The starting design is a helical minibinder of 67 residues, and its target is a DUF458 domain-containing protein from Thermotogae. All structures and binding effects described here are inferred by computation, and none has been measured.

Target sequence: MKKGGNVFKLKNPTIGTIEFKDLTNFIELFLENKSYKVWVGTDSHARDGVVTFATAIVIYKVGNGATYFYYVTHERRSYDMYSRLIREAEFSLNTAEFIENHLNLIKPEIHLDIGLNGRSKEVFNVVTGYVKGLGYDYKIKPESFAATNVAHLYTK

Starting design: SEWAELSDEEFVRRVRALYRRWGMSPEAIRKFLVSRLGEEALERRLEGLSPEDRDIVRRVLRGEEEQ

Folding the sequences together gives this model.
């Protein structure tokens, strides 16, 4: 896990880099008093002994499109399939907790890059149980947009 | 701010994208740019653009650019 600024900084290819603590100010500018939802998802890619985790925060203006921010964490570790999915969920849950409890924003929905066809029931139940156990609603493939579509772009 | 280090081409492209792609209002874009550059630095940046580029950005900031 990277220390300092990377955990506290968010990126967007047009907006640039903002401090995570300043996300509230950006949301106020973007939403202009409209209803919104927040989705948080993480995806990962392993290459050459390094696992890259990308966590995306999608801000959806209800009926009016979305924007997003992301951050990347590199870990020099080996994960089995189970532990890597749990680690992805941990990044999303920690991010969602900060959004809800430190920034006092809307409670995020957690997007999990898992599907019913690609995993055993045990792995699926453990990962989704972890998320639900911490009090968060979730989506899986193909509805897990923040993980499957957005975060995925930044794992490689 | 990374906005202060952008080329003129990239600055104009991103300002237009905030409006056209991300749907920010002219007022929101102005507040955002001021937060990244400062008000005086933003005005100096606009005056330093080519006349063509400056016109593009000013149309965005005045709400006269088509989305």
């Amino acid at each position: 896990m990277k220390k300092g600024g990377n955990v506290f900084k968010l990126k967007n290819p047009t907006i640039g880099t903002i401090e995570f603590k300043d996300l509230t100010n950006f949301i106020e500018l973007f939403l202009e008093n409209k209803s919104y939802k927040v989705w948080v998802g993480t995806d990962s890619h392993a290459r050459d002994g390094v696992v890259t985790f990308a966590t995306a925060i999608v801000i959806y203006k209800v009926g009016n499109g979305a924007t997003y921010f992301y951050y990347v964490t590199h870990e020099r570790r080996s994960y089995d399939m189970y532990s890597r999915l749990i680690r992805e969920a941990e990044f999303s849950l920690n991010t969602a907790e900060f959004i809800e409890n430190h920034l006092n924003l809307i409670k995020p929905e957690i997007h999990l890059d898992i599907g019913l066809n690609g995993r055993s029931k045990e792995v699926f139940n453990v990962v989704t149980g972890y998320v639900k156990g911490l009090g968060y609603d979730y989506k899986i493939k193909p509805e897990s947009f923040a993980a499957t579509n957005v975060a995925h772009l930044y794992t490689k | 701010s990374e906005w202060a280090e952008l080329s003129d081409e990239e600055f104009v492209r991103r300002v237009r994208a905030l409006y056209r792609r991300w749907g920010m209002s002219p007022e929101a874009i102005r507040k955002f740019l001021v937060s990244r550059l400062g008000e005086e630095a933003l005005e100096r940046r606009l005056e330093g653009l080519s006349p063509e580029d400056r016109d593009i950005v000013r149309r965005v900031l005045r709400g006269e650019e088509e989305q």

The binder sits against a target loop running from Pro13 to Gly16. Near the binder's N-terminus, Glu2 and Trp3 hold the end of this loop and the start of the next strand. From the binder's first helix, Arg14, Leu18 and Trp22 gather around the target's Thr14, with Trp22 also reaching the target's Thr67 and Tyr68. Further along, the binder's Ser25, in a loop, and Lys31 and Phe32, in the second helix, meet the part of the target around Leu29 and Glu32. Mutations always refer to the binder, and each variant is made from the best design so far.

## Variant 1: Trp3Phe + Arg13Ala

The change is Trp3Phe + Arg13Ala, and the predicted effect is a looser hold on the target. In the starting design, Trp3 lies against the target's Ile15 and hydrogen bonds to its backbone, while Arg13, in the first helix, has no lasting contact with the target.

Phenylalanine keeps an aromatic ring but lacks tryptophan's NH donor, so losing that bond is a plausible cause. However, the variant cannot be placed reliably on the target, and the effects of the two mutations cannot be separated. Neither is kept.

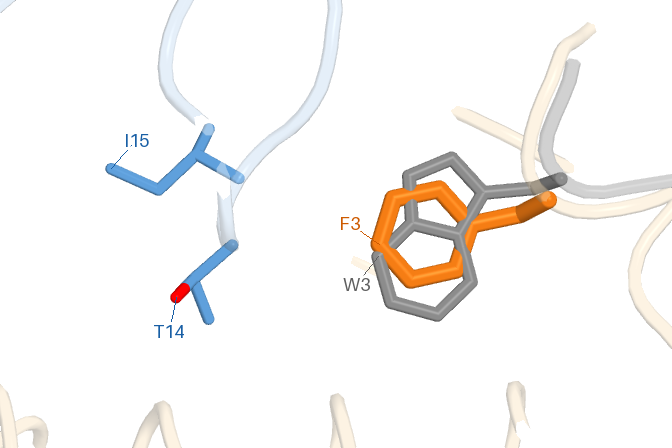
Trp3Phe beside the target's Thr14 and Ile15, with the old side chain in gray, the new one in orange and target residues in blue. Throughout, dashed lines are the polar contacts of just the one model drawn; the description keeps to bonds found in a majority of the models.

## Variant 2: Ser25Lys

According to the prediction, Ser25Lys makes the binder worse at holding the target. Ser25, in the loop between the first two helices, hydrogen bonds to the target's Glu32. A lysine might seem a natural partner for a glutamate, but its charge sits at the end of a long, flexible chain, and the spacing here may suit a short hydroxyl better. Where the lysine would lie is uncertain, and serine stays.

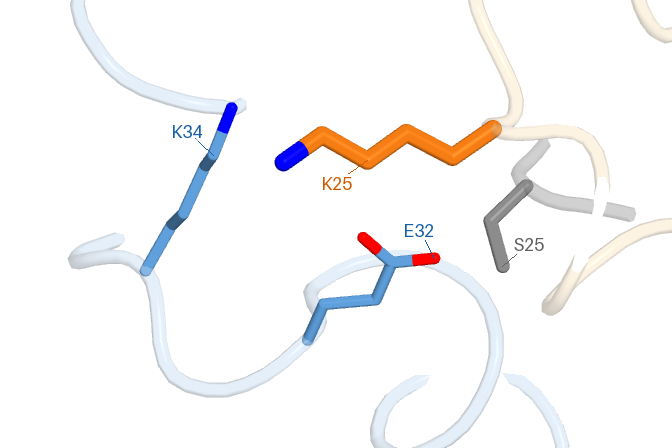
Ser25Lys with the target's Glu32 and Lys34.

## Variant 3: Leu37Met

Predicted binding by the Leu37Met variant resembles that of the starting design. Position 37 is in the second helix, and neither leucine nor methionine makes a steady contact with the target from there. Exchanging hydrophobic side chains of similar size away from the contact surface would be expected to matter little. The mutation is not carried forward.

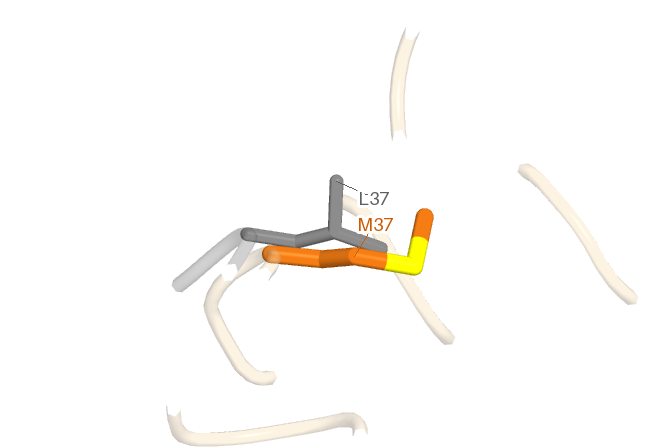
Leu37Met, with no target residue near enough to be drawn.

## Variant 4: Arg36Glu

Next is Arg36Glu, which is predicted to reduce binding. Arg36, in the second helix, only grazes the target's strand residues Thr17 and Ile18, and the glutamate variant has no well-defined position on the target. So light a contact does not readily explain the loss. Reversing the charge may matter, as may removing a long hydrogen-bond donor from beside a strand. Arginine is retained.

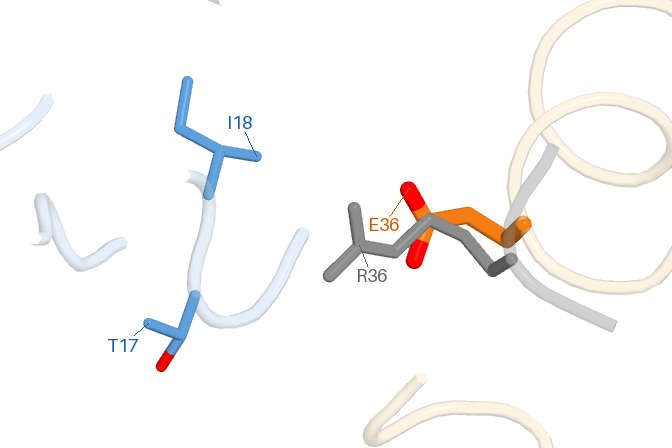
Arg36Glu near the target's Thr17 and Ile18.

## Variant 5: Glu2Asn + Arg14Ser

With Glu2Asn + Arg14Ser, the modelled hold on the target is much looser. Before the change, Glu2 rests on the target's Gly16 and hydrogen bonds to both the backbone and side chain of its Thr17, while Arg14 lies against the target's Thr14.

Both replacements are shorter and uncharged, and may fail to reach those partners. No dependable arrangement of the complex emerges, and either mutation or both could be responsible. The pair is dropped.

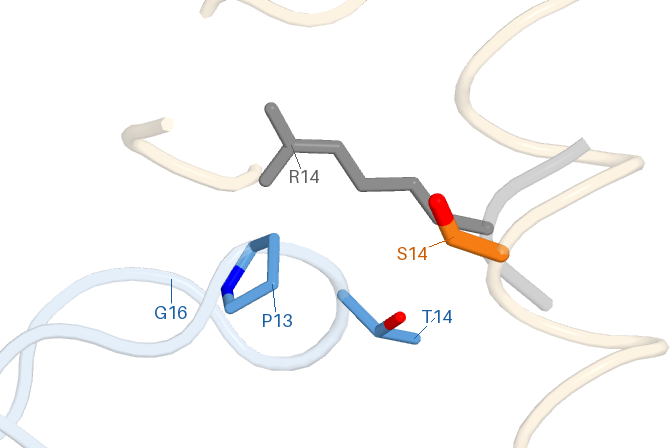
Arg14Ser with the target's Pro13, Thr14 and Gly16.

## Variant 6: Arg14Trp

The prediction is that Arg14Trp makes the binder far worse at holding the target. Arginine can lay its slender, flexible chain along the target's Thr14 while leaving its charged tip in water. Tryptophan offers more surface, but as a broad, rigid ring that probably cannot follow the loop in the same way. Its actual contacts remain unresolved, and Arg14 stays.

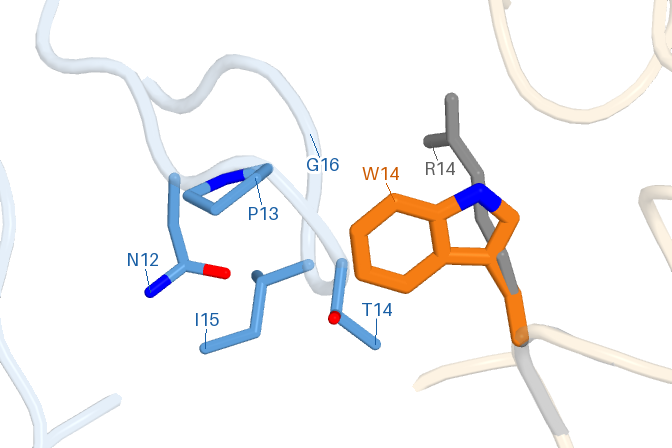
Arg14Trp laid onto the earlier design's pose, with the target's Asn12 through Gly16.

## Variant 7: Glu2Leu

Computed binding by the Glu2Leu variant trails far behind that of the starting design. Leucine is roughly the size of glutamate, but its side chain cannot accept hydrogen bonds from the target's Thr17. The variant finds no convincing seat on the target, which suggests that polar chemistry matters at this position and bulk alone cannot replace it. The mutation is set aside.

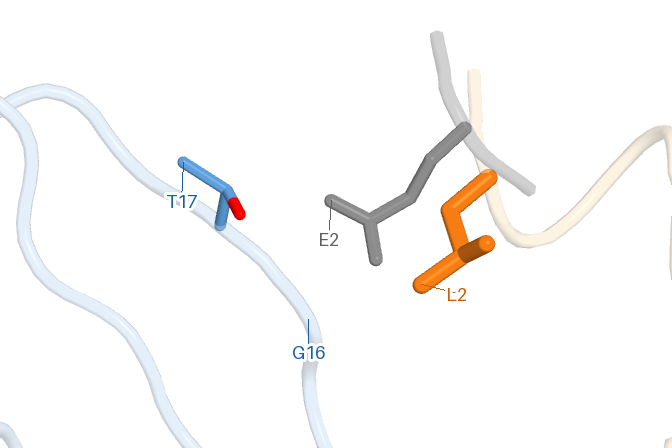
Glu2Leu beside the target's Gly16 and Thr17.

## Variant 8: Trp3Phe + Ala17Ser

For Trp3Phe + Ala17Ser, the prediction is greatly reduced binding. The first mutation again removes the ring NH available to the backbone of the target's Ile15. The second adds a hydroxyl in the first helix, where Ala17 just brushes the target's Thr14.

The loss is larger than with Trp3Phe + Arg13Ala, hinting that serine is unwelcome here. That reading is tentative, because the two variants also differ at binder position 13 and neither yields a trustworthy complex. The starting design remains the best so far.

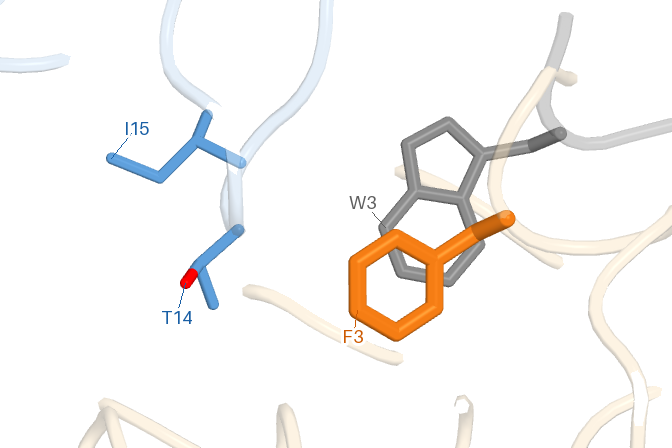
Trp3Phe with the target's Thr14 and Ile15.

## Variant 9: Glu2Phe

The mutation is Glu2Phe, and the computed hold on the target is looser. An aromatic ring could in principle lie over the target's Gly16, which might be why the penalty is smaller than with leucine, but the variant's placement is too uncertain to tell. Like leucine, phenylalanine offers no side-chain hydrogen bond to the target's Thr17. Glutamate is kept.

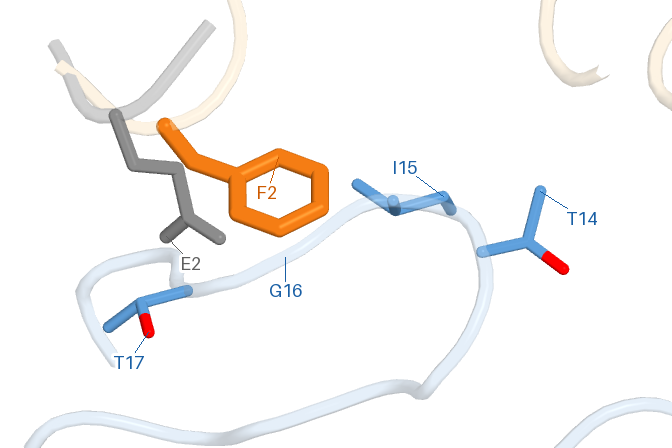
Glu2Phe alongside the target's Thr14, Ile15, Gly16 and Thr17.

## Variant 10: Phe32Val

According to the prediction, Phe32Val leaves the binder much less able to hold the target. From the second helix, Phe32 touches both Ile15 in the target's loop and Leu29 in its helix, joining two parts of the site. Valine is probably too short to span them, and its branching near the backbone is also less favorable in a helix. The variant has no clear binding position and is discarded.

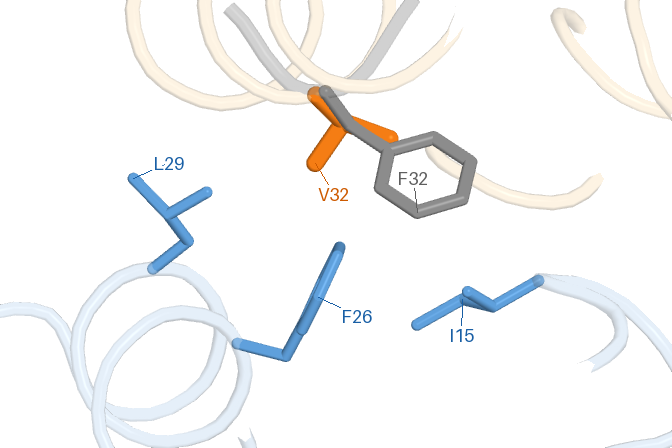
Phe32Val among the target's Ile15, Phe26 and Leu29.

## Variant 11: Ala17Gly

Predicted binding by the Ala17Gly variant far surpasses that of the starting design. Little changes locally, since glycine, like alanine, only skims the target's Thr14. The gains appear elsewhere: the binder's Trp22 now also rests against the target's Asn12, and the binder's Met24 meets the target's Phe30.

Glycine usually costs a helix some stability, but removing the methyl group may let this one settle more closely against the target. That would also fit the poor showing of the variant with the larger serine here. Ala17Gly is carried forward in the new best design so far.

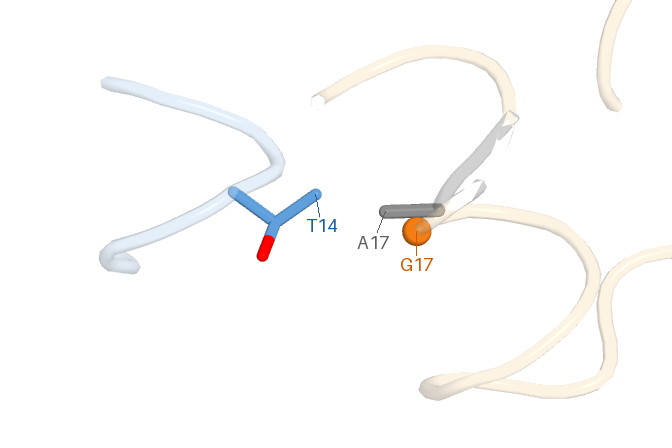
Ala17Gly next to the target's Thr14.

## Variant 12: Leu18Met

Leu18Met, added to the Ala17Gly design, is predicted to reduce binding sharply. In that design, Leu18 in the first helix presses against both Thr14 and Ile15 of the target. Methionine keeps only the Ile15 contact. Leucine's forked end appears to cover the two neighboring residues in a way that an unbranched chain does not. The same exchange was neutral at binder position 37, so how conservative a mutation is depends on where it sits. Leucine stays.

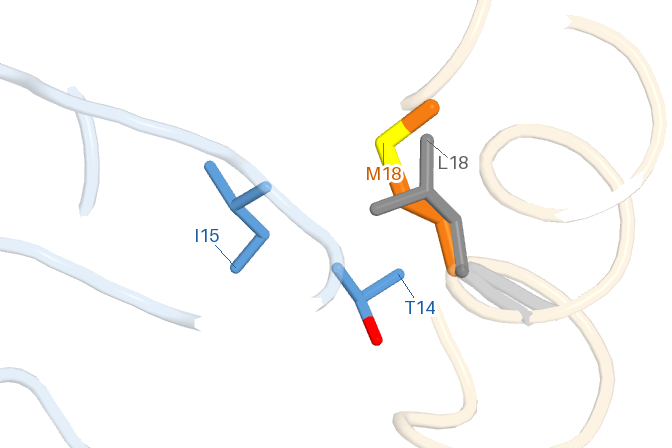
Leu18Met with the target's Thr14 and Ile15.

## Variant 13: Leu18Met + Arg21Glu

The change is Leu18Met + Arg21Glu, and the predicted hold is looser than that of the best design so far. Met18 again contacts only the target's Ile15. One helical turn along, Arg21 lightly touches the target's Pro13, Thr14 and Tyr68, whereas Glu21 grazes Thr14 alone. The binder's Arg13 gains a hydrogen bond to the backbone of the target's Pro13, but Trp3 and Met24 lose their packing against the target's Ile15 and Phe30, respectively.

The loss is smaller than with Leu18Met alone, suggesting that Arg21Glu helps in this setting. The pair is still not kept.

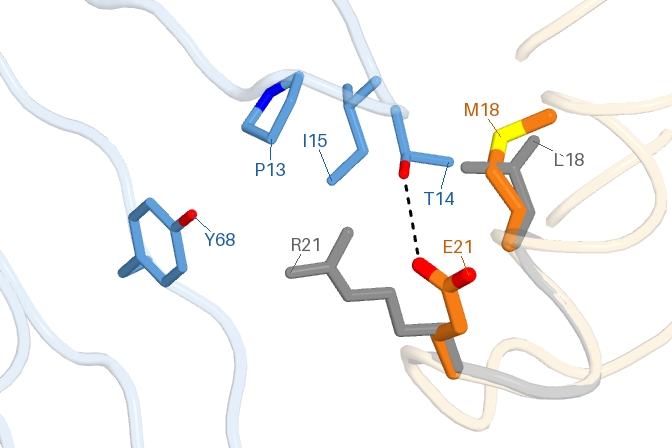
Leu18Met + Arg21Glu with the target's Pro13, Thr14, Ile15 and Tyr68.

## Variant 14: Arg21Val + Arg36Leu

As modelled, Arg21Val + Arg36Leu makes the binder far worse at holding the target. In the best design so far, Arg21 makes only glancing contacts, but Arg36 hydrogen bonds to the backbone of the target's Thr17. A leucine side chain cannot make that bond, and valine puts a short, nonpolar group near the target's Thr14. Either could contribute, and the complex is too poorly defined to distinguish them. Neither mutation is adopted.

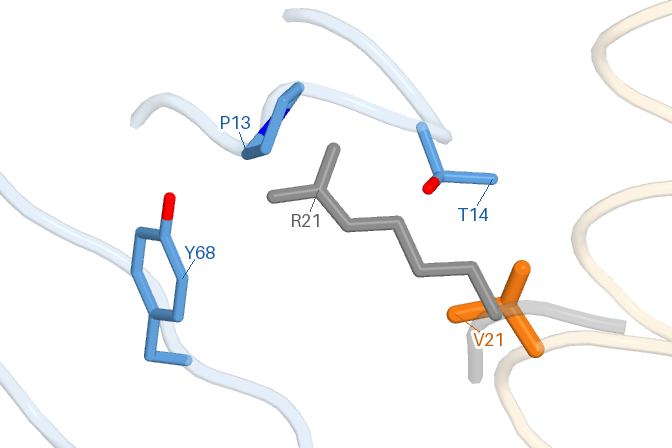
Arg21Val near the target's Pro13, Thr14 and Tyr68.

## Variant 15: Arg14Leu

Expected binding by the Arg14Leu variant falls far short of that of the best design so far. In that design, Arg14 both lies against the target's Thr14 and hydrogen bonds to its backbone. Leucine has neither arginine's reach nor its donor groups, and the variant cannot be positioned with confidence. Together with the tryptophan result, this suggests that hydrophobic surface is no substitute for a long chain with a polar tip. Arginine remains.

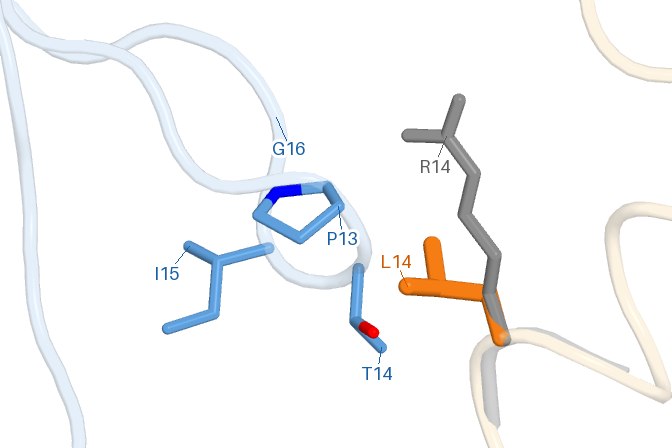
Arg14Leu laid onto the earlier design's pose, with the target's Pro13 through Gly16.

## Variant 16: Arg21Glu + Trp22Asn

For Arg21Glu + Trp22Asn, the prediction is greatly enhanced binding. Beforehand, Trp22 spreads over the target's Asn12, Thr14, Ala66, Thr67 and Tyr68 and hydrogen bonds to Thr14, while Arg21 hardly engages. Afterward, Glu21 takes over hydrogen bonding to the target's Thr14. The much smaller Asn22 hydrogen bonds to the target's Asn12 and Thr67 and nestles against its Ile15 and Thr67.

This patch offers amide and hydroxyl groups, and compact polar partners may satisfy them better than a large ring does. Trp22Asn is never tested alone, so the gain belongs to the pair, and both are carried forward.

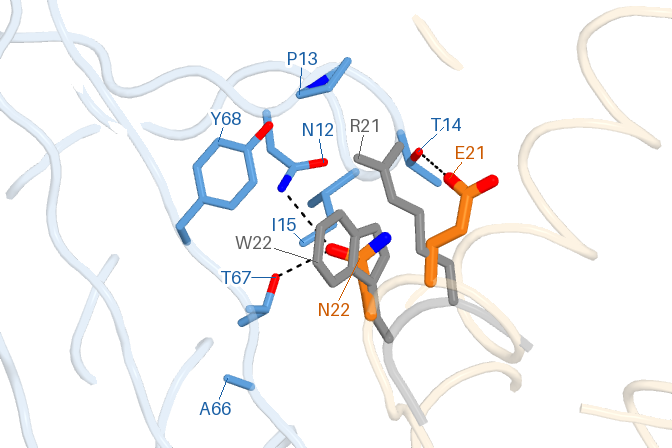
Arg21Glu + Trp22Asn among target residues including Asn12, Thr14, Ile15 and Thr67.

## The best design and what the target favors

The best design overall carries Ala17Gly + Arg21Glu + Trp22Asn. It is predicted to bind far better than the starting design, and its interface is modelled with confidence.

Final design: SEWAELSDEEFVRRVRGLYRENGMSPEAIRKFLVSRLGEEALERRLEGLSPEDRDIVRRVLRGEEEQ

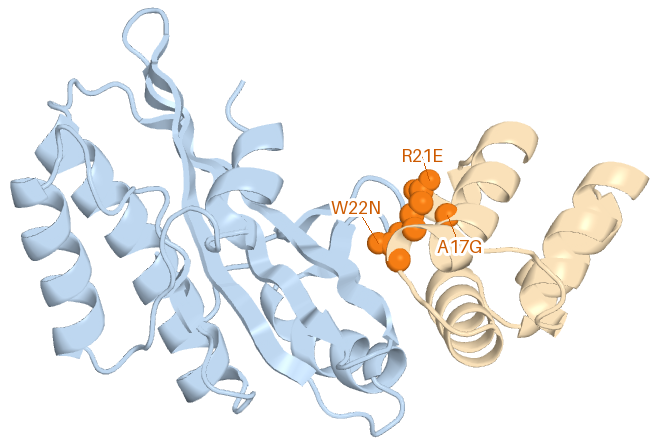
The whole final complex, with the target in pale blue, the binder in pale orange and the side chains that differ from the start as orange spheres.

The predictions favor a binder that surrounds the target's Thr14 and Ile15 with hydrogen bonds and closely fitted side chains. On the binder, that means glutamate at position 2 for the backbone of the target's Thr17, arginine at 14 for the backbone of its Thr14, and probably tryptophan at 3 for the backbone of its Ile15. Along the first helix, they favor branched leucine at 18, glycine at 17, and the polar pair of glutamate and asparagine at 21 and 22.

A second, more hydrophobic patch lies on the target's helix. The binder's large aromatic Phe32 links the target's Ile15 to its Phe26 and Leu29, and the short, polar Ser25 bonds to the target's Glu32 nearby. Other contacts in the final model are untested by mutation: Met24 lies on the target's Phe26 and Phe30, Ala28 and Lys31 rest on its Leu29, and the backbone of Gly23 bonds to its Lys61.

The predictions disfavor hydrophobic replacements at binder positions 2 and 14, methionine at 18, lysine at 25, valine at 32 and a charge reversal at 36. Overall, they favor side chains of the right length with well-placed polar groups over added bulk.